# Stepwise redesign of a nanobody against a Streptomyces anti-sigma factor antagonist

## The site and the starting design

The surface considered here poses a mixed chemical problem. Greasy side chains (Ile70, Val99, Val103, Val105, Val108) lie among small polar ones (Ser67, Ser68, Ser71, Thr104), with a positive charge at Lys38 and a negative one at Asp66. A binder must cover the greasy parts without stranding charge on them, and must still satisfy the polar groups between them.

The target is an anti-sigma factor antagonist from Streptomyces, a member of a family of bacterial regulators of transcription. The binder is a nanobody, a single antibody domain that makes contact mainly through three loops, CDR1 to CDR3. Residues are numbered sequentially along each chain, not by an antibody scheme.

Every structure and every binding outcome below was computed by a structure prediction model; no assay was run.

Target sequence: MTPIHDADRPARRLRAEQRTAAGIRVVSLHGEIDHNAKDLLRKALGPYDARPAHIVADLGGVTFLDSSGISVFIAAHQQIADAGGWLRIAAPQEAVREVLRLVTVDSVIACYPTLEQALSG

Starting nanobody sequence: EVQLQASGGGLVQAGGSLRLSCAASGSGFVVIFMAWYRQSPGKERELVAKSMGRKRIYADSVKGRFTISNDAAKNTVDLQMNSLKPEDTAVYYCNAVTFPEDSPDVKREDVWGQGTQVTVSS

Predicted structure:
Amino acid sequence: MTPIHDADRPARRLRAEQRTAAGIRVVSLHGEIDHNAKDLLRKALGPYDARPAHIVADLGGVTFLDSSGISVFIAAHQQIADAGGWLRIAAPQEAVREVLRLVTVDSVIACYPTLEQALSG
Amino acid sequence: EVQLQASGGGLVQAGGSLRLSCAASGSGFVVIFMAWYRQSPGKERELVAKSMGRKRIYADSVKGRFTISNDAAKNTVDLQMNSLKPEDTAVYYCNAVTFPEDSPDVKREDVWGQGTQVTVSS
């Protein structure tokens, strides 16, 4: 019997939790960020048009990131910055950090090794 | 498919100014950053300026004279060139670093414009 592909299991589906710490919205993400995660990720990082948003995307629980997810982060970064806010990435695991570095996103969106550093700026 | 359209080149006297503009158009891509390069006859293409989010990087030979700016919503980058010198004479190329918007593969691509001639006379 062939095992079920890991990509078909619900446990890899992206989950997002939000909280506010000192005026900063912390979006804690868990699972895989792929094409299927785009709408949830976009919703978790938004809205950005009502007032300046200070957002930390905590990637500590993220195990996979592809171009679909990167495109959402880039668009969110641009829209948040246009509204006078900022978006920071915190605690990417090694594989995800390497993807961000490969496409040079870590030079465009501020990336921090820990959530505490991202909050301190 | 991504295409870059550049404009603003021409002939100018030393000490003068020119503004180059470049726009990325097409669908299915995300622009990560944009840059200007130049190439003089007999020389290799060299970086002039790069706009990466809030970070701006300039070649030493143009610092203080050239200013790069971008409009991320329009996928455009401009290069304001002041205090032009004859050694700035070159073909100027717009560059965009992109990746496919909806792909399981994460692969960076460099896209280049056709070039625009800038000639600075003595």

The starting design gave no reliable placement on the target, so its contacts could not be described. It served as the first working design, and each mutation below was made in the working design of that moment.

## Asp105→Tyr

Asp105 sat in CDR3, the longest loop. No dependable contact could be assigned to it.

Binding affinity following Asp105→Tyr was predicted to be higher, and the mutation was carried forward. Tyr105 itself only grazed Ser67 of the target. The gain may have come from removing a negative charge, from adding an aromatic ring, or from both; so slight a contact does not settle it.

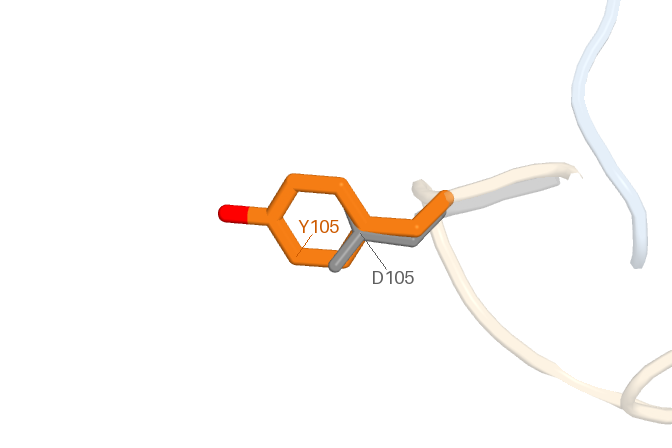
Close-up of Asp105→Tyr, with the old side chain in gray and the new one in orange; no target residue (blue) lies close enough to be drawn. These views use one predicted model apiece and draw its polar contacts as dashes; only those that persist from model to model count as bonds in the text.

## Arg54→Tyr + Asp102→Arg + Ser103→Arg

Three binder residues changed together. Arg54, in CDR2, hydrogen-bonded to the backbone of target Gly85. Asp102, in CDR3, formed a salt bridge with Lys38, hydrogen-bonded to His35 and Ser68, and packed against His35. Its neighbor Ser103 held Ser67 through backbone hydrogen bonds.

Scored: Arg54→Tyr + Asp102→Arg + Ser103→Arg. Predicted verdict: loss. The working design stayed as it was. The variant could not be placed reliably, so no new contacts can be quoted. Arginine at 102 would set positive charge against Lys38, a plausible contributor, but the three effects cannot be separated.

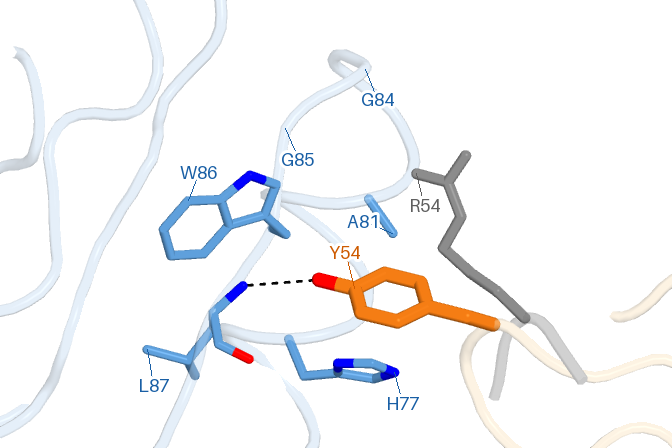
Close-up of Arg54→Tyr, with target residues His77, Ala81, Gly84, Gly85, Trp86 and Leu87.

## Pro100→Lys

Pro100, near the start of the CDR3 contact region, made a hydrogen bond to target Ser67 through its backbone.

With Pro100→Lys in place, the binder was predicted to match the working design, which was therefore kept with proline. Lys100 retained the backbone hydrogen bond to Ser67. Next to it, Glu101 gained a salt bridge with Lys38 and packing against Ser71, but lost its backbone hydrogen bond to Ser71. The near-tie probably reflects a contact that depended on the backbone rather than on the side chain.

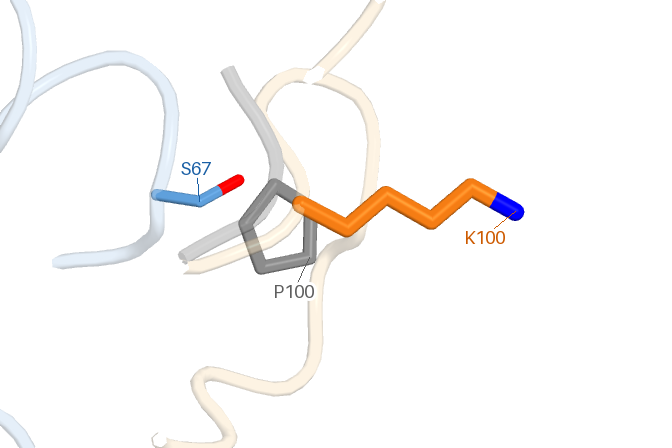
Close-up of Pro100→Lys, with target residue Ser67.

## Phe99→Leu

Phe99 of CDR3 packed its aromatic ring against Ser67 and Ile70 of the target.

The Phe99→Leu variant was set against the working design, and its predicted binding was found to be far superior. Leucine was carried forward. Leu99 packed against Ile70 and Val103. Elsewhere, Ile32 now packed against Val105, Glu101 gained a backbone hydrogen bond to Lys38, and Ser103 paired backbone to backbone with Ser68; Val30 lost its packing on Ile74, and Ser103 a backbone hydrogen bond to Ser67. A likely reason is size: the smaller, still greasy leucine seems to suit this spot better than a bulky ring.

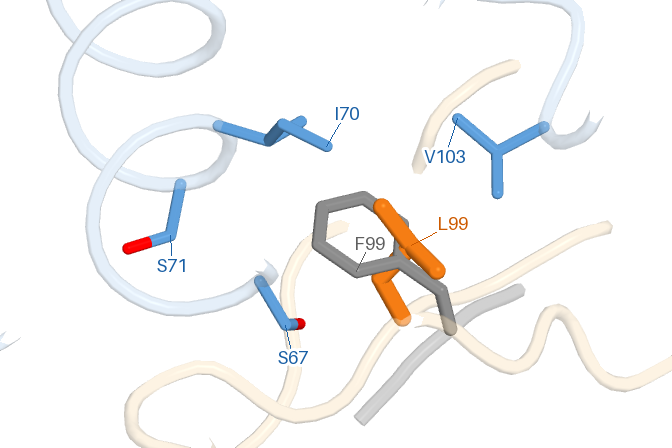
Close-up of Phe99→Leu, with target residues Ser67, Ile70, Ser71 and Val103.

## Val106→Asp

Val106, further along CDR3, packed against Asp66, Val99 and Val103 of the target.

With Val106→Asp, the predicted hold of the binder on the target loosened greatly, and valine was kept. No trustworthy contacts remained to describe. The inference is simple: aspartate puts a negative charge among valines and beside the target's own Asp66, where a greasy side chain had been at home.

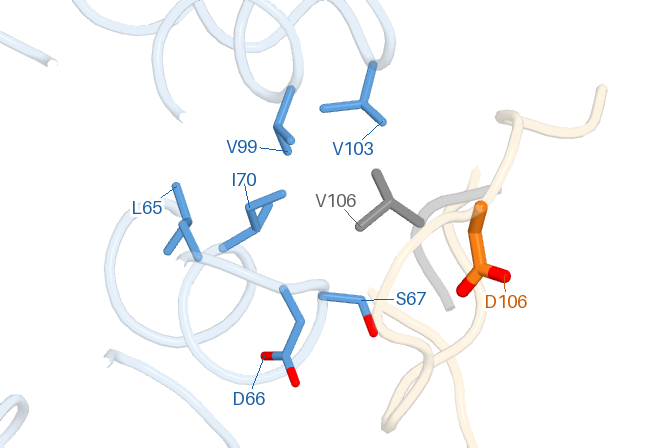
Close-up of Val106→Asp, with target residues Leu65, Asp66, Ser67, Ile70, Val99 and Val103.

## Gly53→His

Gly53 lies in CDR2 and has no side chain. It made only marginal contact with His77 and Val108.

Gly53→His in the binder's CDR2 was predicted to weaken binding to the target, and glycine stayed. Yet His53 packed against His77, Gln78 and Ala81, more contact than glycine had made. The contacts therefore do not explain the loss; they show only that added contact need not bring better predicted binding.

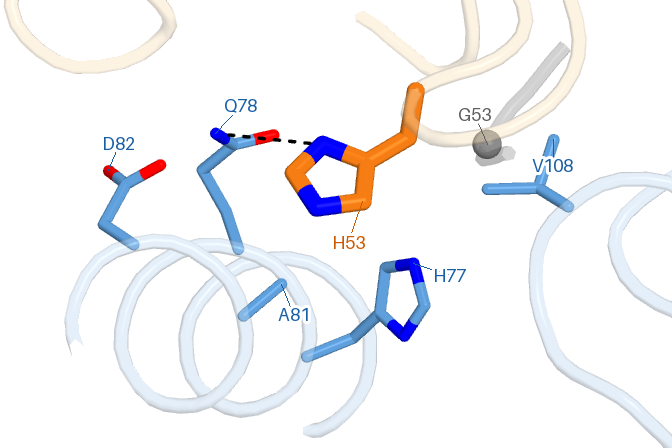
Close-up of Gly53→His, with target residues His77, Gln78, Ala81, Asp82 and Val108.

## Phe33→Tyr + Val106→Phe + Arg108→Ser

Phe33, in CDR1, packed against Thr104. Val106 filled the greasy patch around Val99 and Val103 and also touched Asp66. Arg108, near the end of CDR3, packed against Val103 and hydrogen-bonded to Thr104.

Binding affinity following Phe33→Tyr + Val106→Phe + Arg108→Ser was predicted to be much lower, and none of the three was retained. The interface could no longer be modelled with confidence. Phenylalanine may be too large for the space valine occupied, but this combination alone cannot assign the loss.

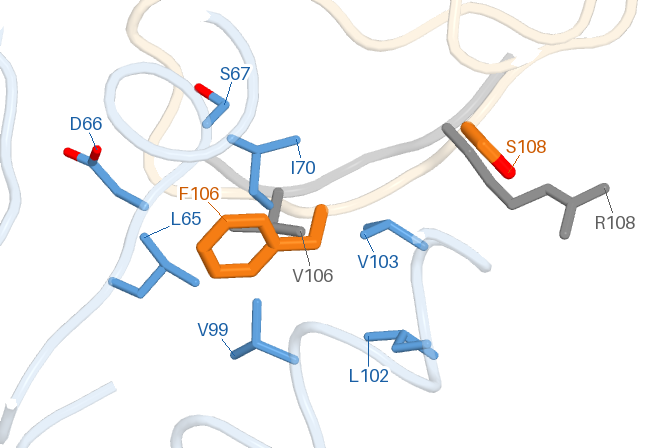
Close-up of Val106→Phe and Arg108→Ser, with target residues Leu65, Asp66, Ser67, Ile70, Val99, Leu102 and Val103.

## Glu101→Val + Asp102→Asn + Pro104→Thr

These three binder residues lie close together in CDR3. Glu101 made backbone hydrogen bonds to Lys38 and Ser71. Asp102 held Lys38 by a salt bridge and also engaged His35 and Ser68. Pro104 made slight contact with Asp66.

Scored: Glu101→Val + Asp102→Asn + Pro104→Thr. Predicted verdict: a large loss. The working design was unchanged. Val101 packed against Ser71 but made no backbone hydrogen bonds, Asn102 kept only a hydrogen bond to Lys38, and Thr104 still just touched Asp66. Leu99 and Tyr105 gained contacts with Ser67, while Pro100 lost one. Neutral asparagine cannot form a salt bridge, which may be part of the cause, though the mutations were not tested apart.

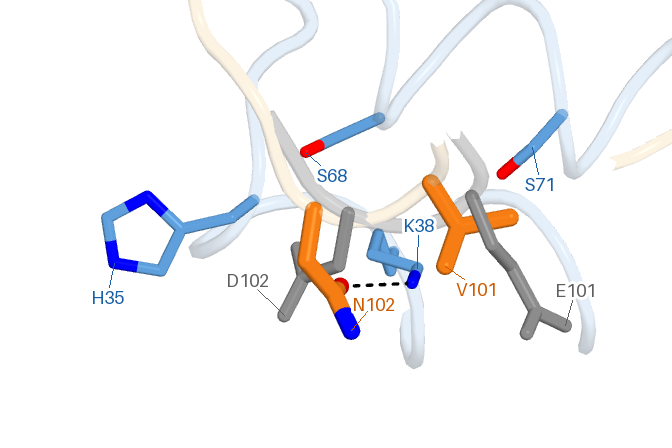
Close-up of Glu101→Val and Asp102→Asn, with target residues His35, Lys38, Ser68 and Ser71.

## Lys107→Tyr

Lys107, in the later part of CDR3, had no lasting contact with the target.

With Lys107→Tyr in place, the binder was predicted to outperform the working design, and tyrosine was carried forward. Tyr107 lightly touched Ser67 and Val103. Leu99 and Pro100 now packed against Ser67, and Tyr105 gave it a backbone hydrogen bond in place of the one from Pro100. Tyrosine probably fits this partly greasy, partly polar surface better than a charged lysine with no partner.

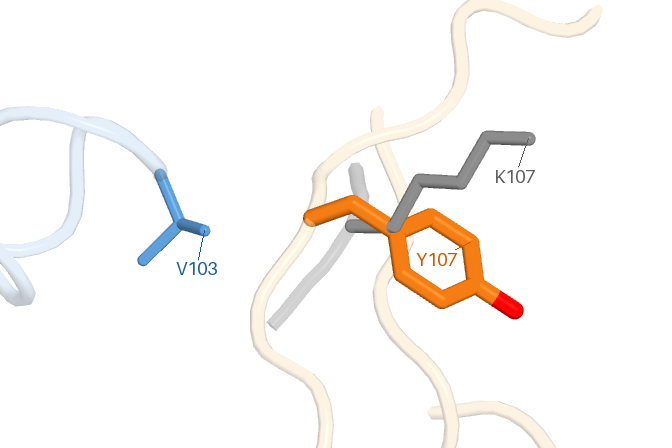
Close-up of Lys107→Tyr, with target residue Val103.

## Phe33→Leu

Phe33 of CDR1 was still packed against Thr104.

The Phe33→Leu variant was set against the working design, and its predicted binding was found to be inferior. Phenylalanine was kept. Leu33 scarcely reached Thr104, and Arg108 exchanged its hydrogen bond to Thr104 for packing. The loss of an aromatic ring, with the flat surface it offers, is the likely reason.

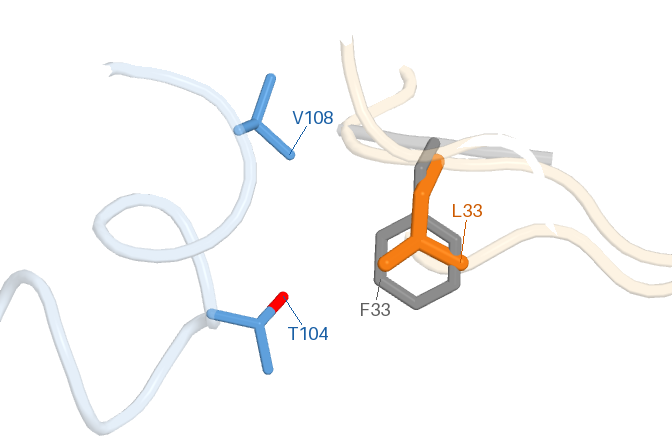
Close-up of Phe33→Leu, with target residues Thr104 and Val108.

## Phe33→Ser + Ser103→Tyr + Tyr107→Asn

Phe33 covered Thr104. Ser103 made backbone hydrogen bonds to Ser67 and Ser68, and Tyr107 rested lightly on Ser67 and Val103.

With Phe33→Ser + Ser103→Tyr + Tyr107→Asn, the predicted hold of the binder on the target loosened severely, and the working design stood. The model offered no dependable interface. Two aromatic side chains were replaced by small polar ones while a bulky one entered at 103; any of these could have contributed.

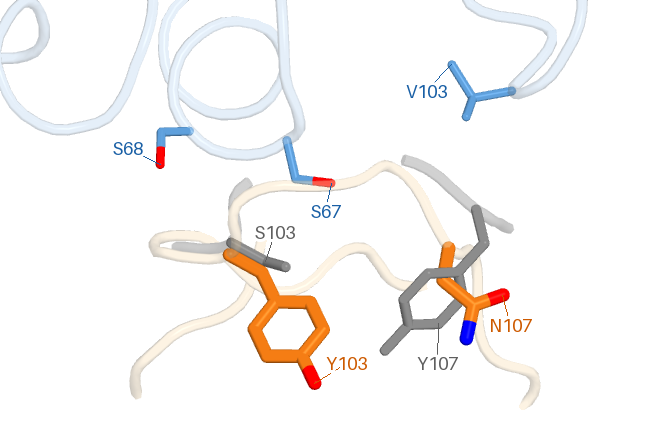
Close-up of Ser103→Tyr and Tyr107→Asn, with target residues Ser67, Ser68 and Val103.

## Phe33→Tyr + Arg56→Lys + Arg108→Ser

Phe33 packed against Thr104. Arg56, in CDR2, had no stable contact with the target. Arg108 packed against Val103 and hydrogen-bonded to Thr104.

Phe33→Tyr + Arg56→Lys + Arg108→Ser in the binder was predicted to strengthen binding to the target, and all three mutations were carried forward. Tyr33 kept the packing on Thr104, Lys56 remained without a contact, and Ser108 kept its packing on Val103 but not the hydrogen bond. Val31 gained a backbone hydrogen bond to Gln78, Leu99 packed against Ser71, and Val106 remained on Val103. Tyrosine preserves the aromatic ring at 33, which may help, but the gain belongs to the set.

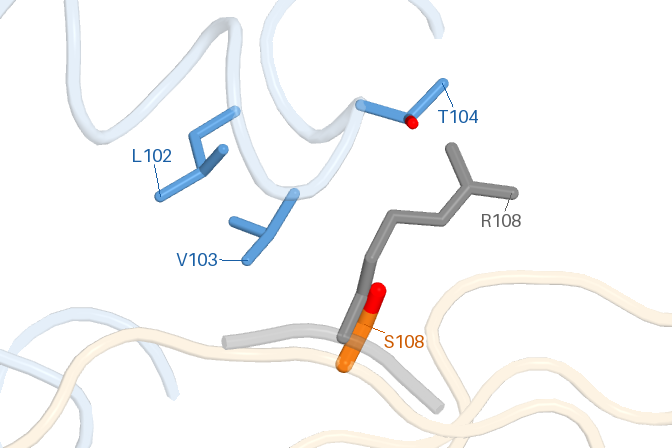
Close-up of Arg108→Ser, with target residues Leu102, Val103 and Thr104.

## Pro100→Asn + Asp102→Pro + Tyr107→Phe

Pro100 packed against Ser67. Asp102 kept its salt bridge with Lys38 and its contacts with His35 and Ser68. Tyr107 touched Ser67 and Val103.

Binding affinity following Pro100→Asn + Asp102→Pro + Tyr107→Phe was predicted to be far lower, and the working design was retained. Asn100 and Pro102 only brushed Ser67, and Phe107 only Val103. Glu101 picked up a salt bridge with Lys38, but Tyr33 no longer packed against Thr104. Proline has no charge to offer Lys38, a probable but unisolated factor.

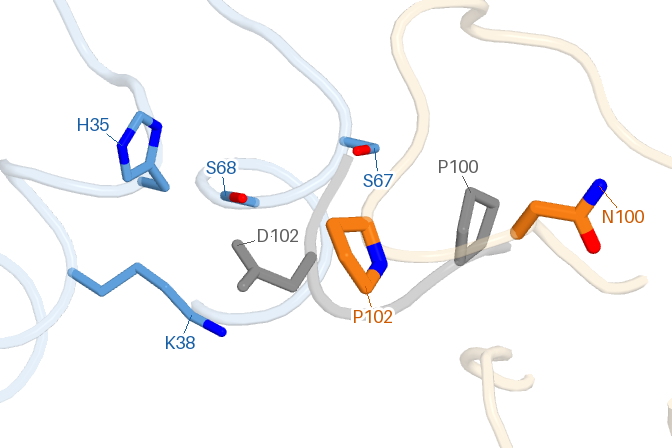
Close-up of Pro100→Asn and Asp102→Pro, with target residues His35, Lys38, Ser67 and Ser68.

## Val30→Leu

Val30, in CDR1, packed against Ser71 and Ile74.

Scored: Val30→Leu. Predicted verdict: a large loss. Valine stayed. Leu30 packed against the same two residues, and the only other noted change was that Pro100 lost its packing on Ser67. Leucine's extra bulk may be poorly accommodated, but the contacts do not account for so large a drop.

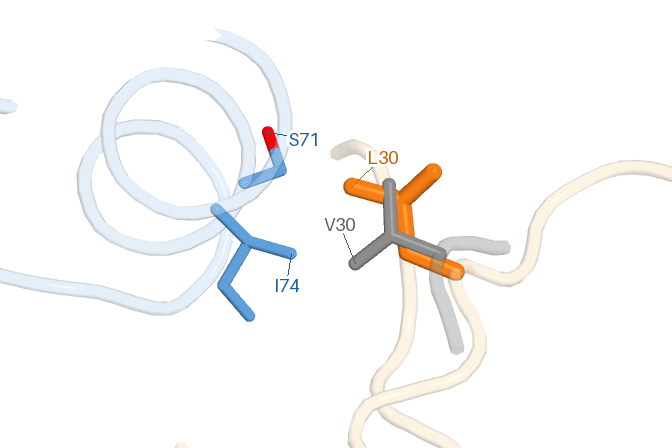
Close-up of Val30→Leu, with target residues Ser71 and Ile74.

## Val106→Phe

Here the change at 106 was made alone. Val106 packed against Asp66, Ile70, Val99 and Val103.

With Val106→Phe in place, the binder was predicted to underperform the working design by a wide margin, so valine was kept. The interface again could not be placed reliably. Both residues are greasy, which points to the size of the ring as the likely problem.

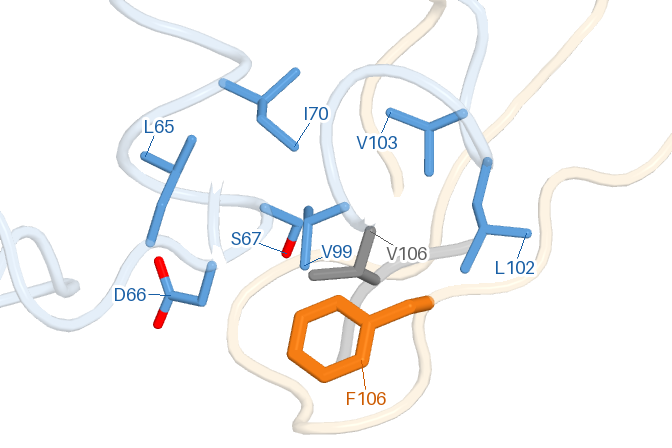
Close-up of Val106→Phe, with target residues Leu65, Asp66, Ser67, Ile70, Val99, Leu102 and Val103.

## Leu99→Phe

This mutation restored the starting residue at 99. Leu99 packed against Ser67, Ile70, Ser71 and Val103.

The Leu99→Phe variant was set against the working design, and its predicted binding was found to be far inferior. Leucine remained. No contact could be assigned to Phe99 with confidence. Together with the earlier exchange at this position, the result suggests that the larger aromatic side chain fits poorly here.

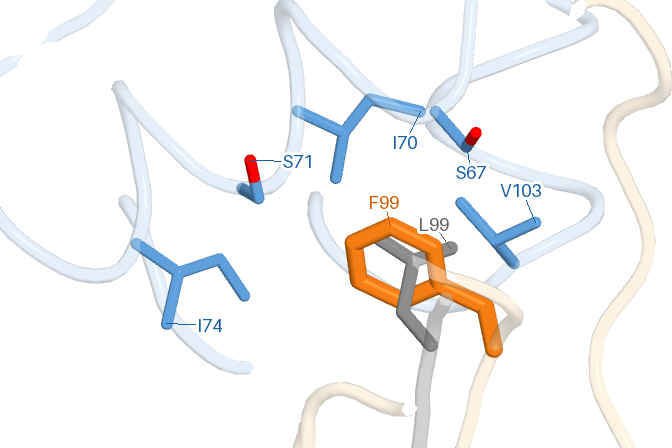
Close-up of Leu99→Phe, with target residues Ser67, Ile70, Ser71, Ile74 and Val103.

## Pro104→Gly

Pro104, in the middle of CDR3, made only slight contact with Asp66.

With Pro104→Gly, the predicted hold of the binder on the target loosened greatly, and proline was kept. Gly104 still touched Asp66, and Ser67 as well. Pro100 and Ser103 gained backbone hydrogen bonds to Ser67, but Leu99 lost Ser71, Pro100 its packing on Ser67, and Glu101 its backbone hydrogen bond to Lys38. Glycine is far more flexible than proline, so a less well-held loop is a reasonable inference.

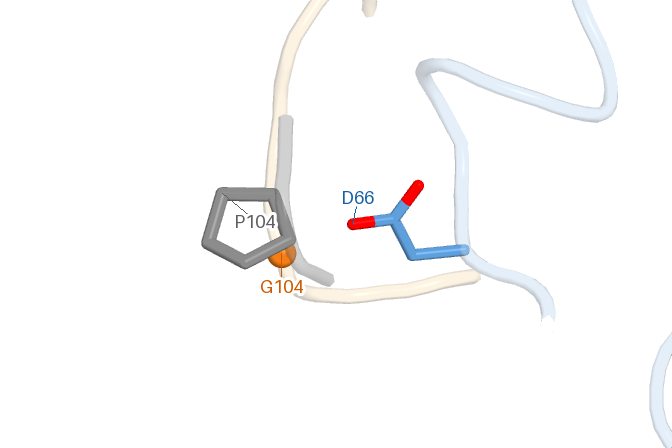
Close-up of Pro104→Gly, with target residue Asp66.

## The final design

The best design overall was the one reached with Phe33→Tyr + Arg56→Lys + Arg108→Ser, which also carried Asp105→Tyr, Phe99→Leu and Lys107→Tyr. Its binding was predicted to be far stronger than that of the starting design, and its interface was modelled with confidence.

Final nanobody sequence: EVQLQASGGGLVQAGGSLRLSCAASGSGFVVIYMAWYRQSPGKERELVAKSMGRKKIYADSVKGRFTISNDAAKNTVDLQMNSLKPEDTAVYYCNAVTLPEDSPYVYSEDVWGQGTQVTVSS

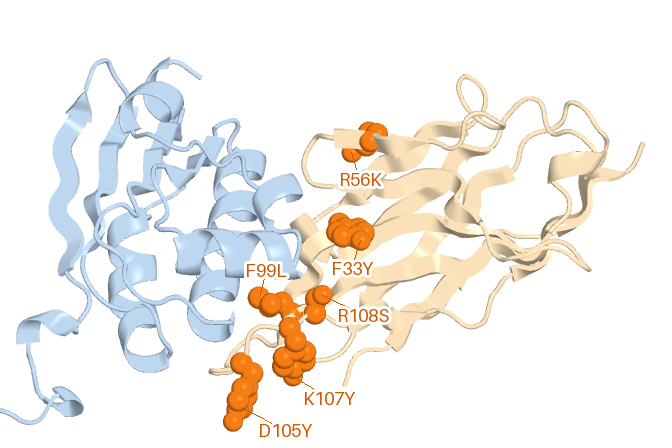
The whole final complex, with the target in pale blue, the binder in pale orange, and the side chains that differ from the start as orange spheres.

## What this target wants from a binder

The predictions favor a CDR3 that places compact, greasy side chains on the patch formed by Ile70, Val99 and Val103. Leucine at 99 and valine at 106 filled that role; phenylalanine at either position, or a charge at 106, was predicted to be costly. Val30 in CDR1 also appears best left alone, for reasons the contacts do not show.

Beside that patch, a negative charge at 102 suits Lys38, with His35 and Ser68 in reach. Every replacement of Asp102 accompanied a predicted loss, though always alongside other mutations. The backbone hydrogen bonds of residues 101 and 103 to Lys38 and the nearby serines seem worth preserving, with the same reservation.

An aromatic residue at 33 is favored over leucine for covering Thr104, and tyrosine there was part of a successful set. Tyrosine was also favored over aspartate at 105 and over lysine at 107, despite light contacts. Pro104 appears to matter more than its slight contact suggests, while position 100 tolerated lysine in an early design. Finally, Gly53 is a caution against filling space for its own sake: histidine there touched more of the target, yet was predicted to bind less well.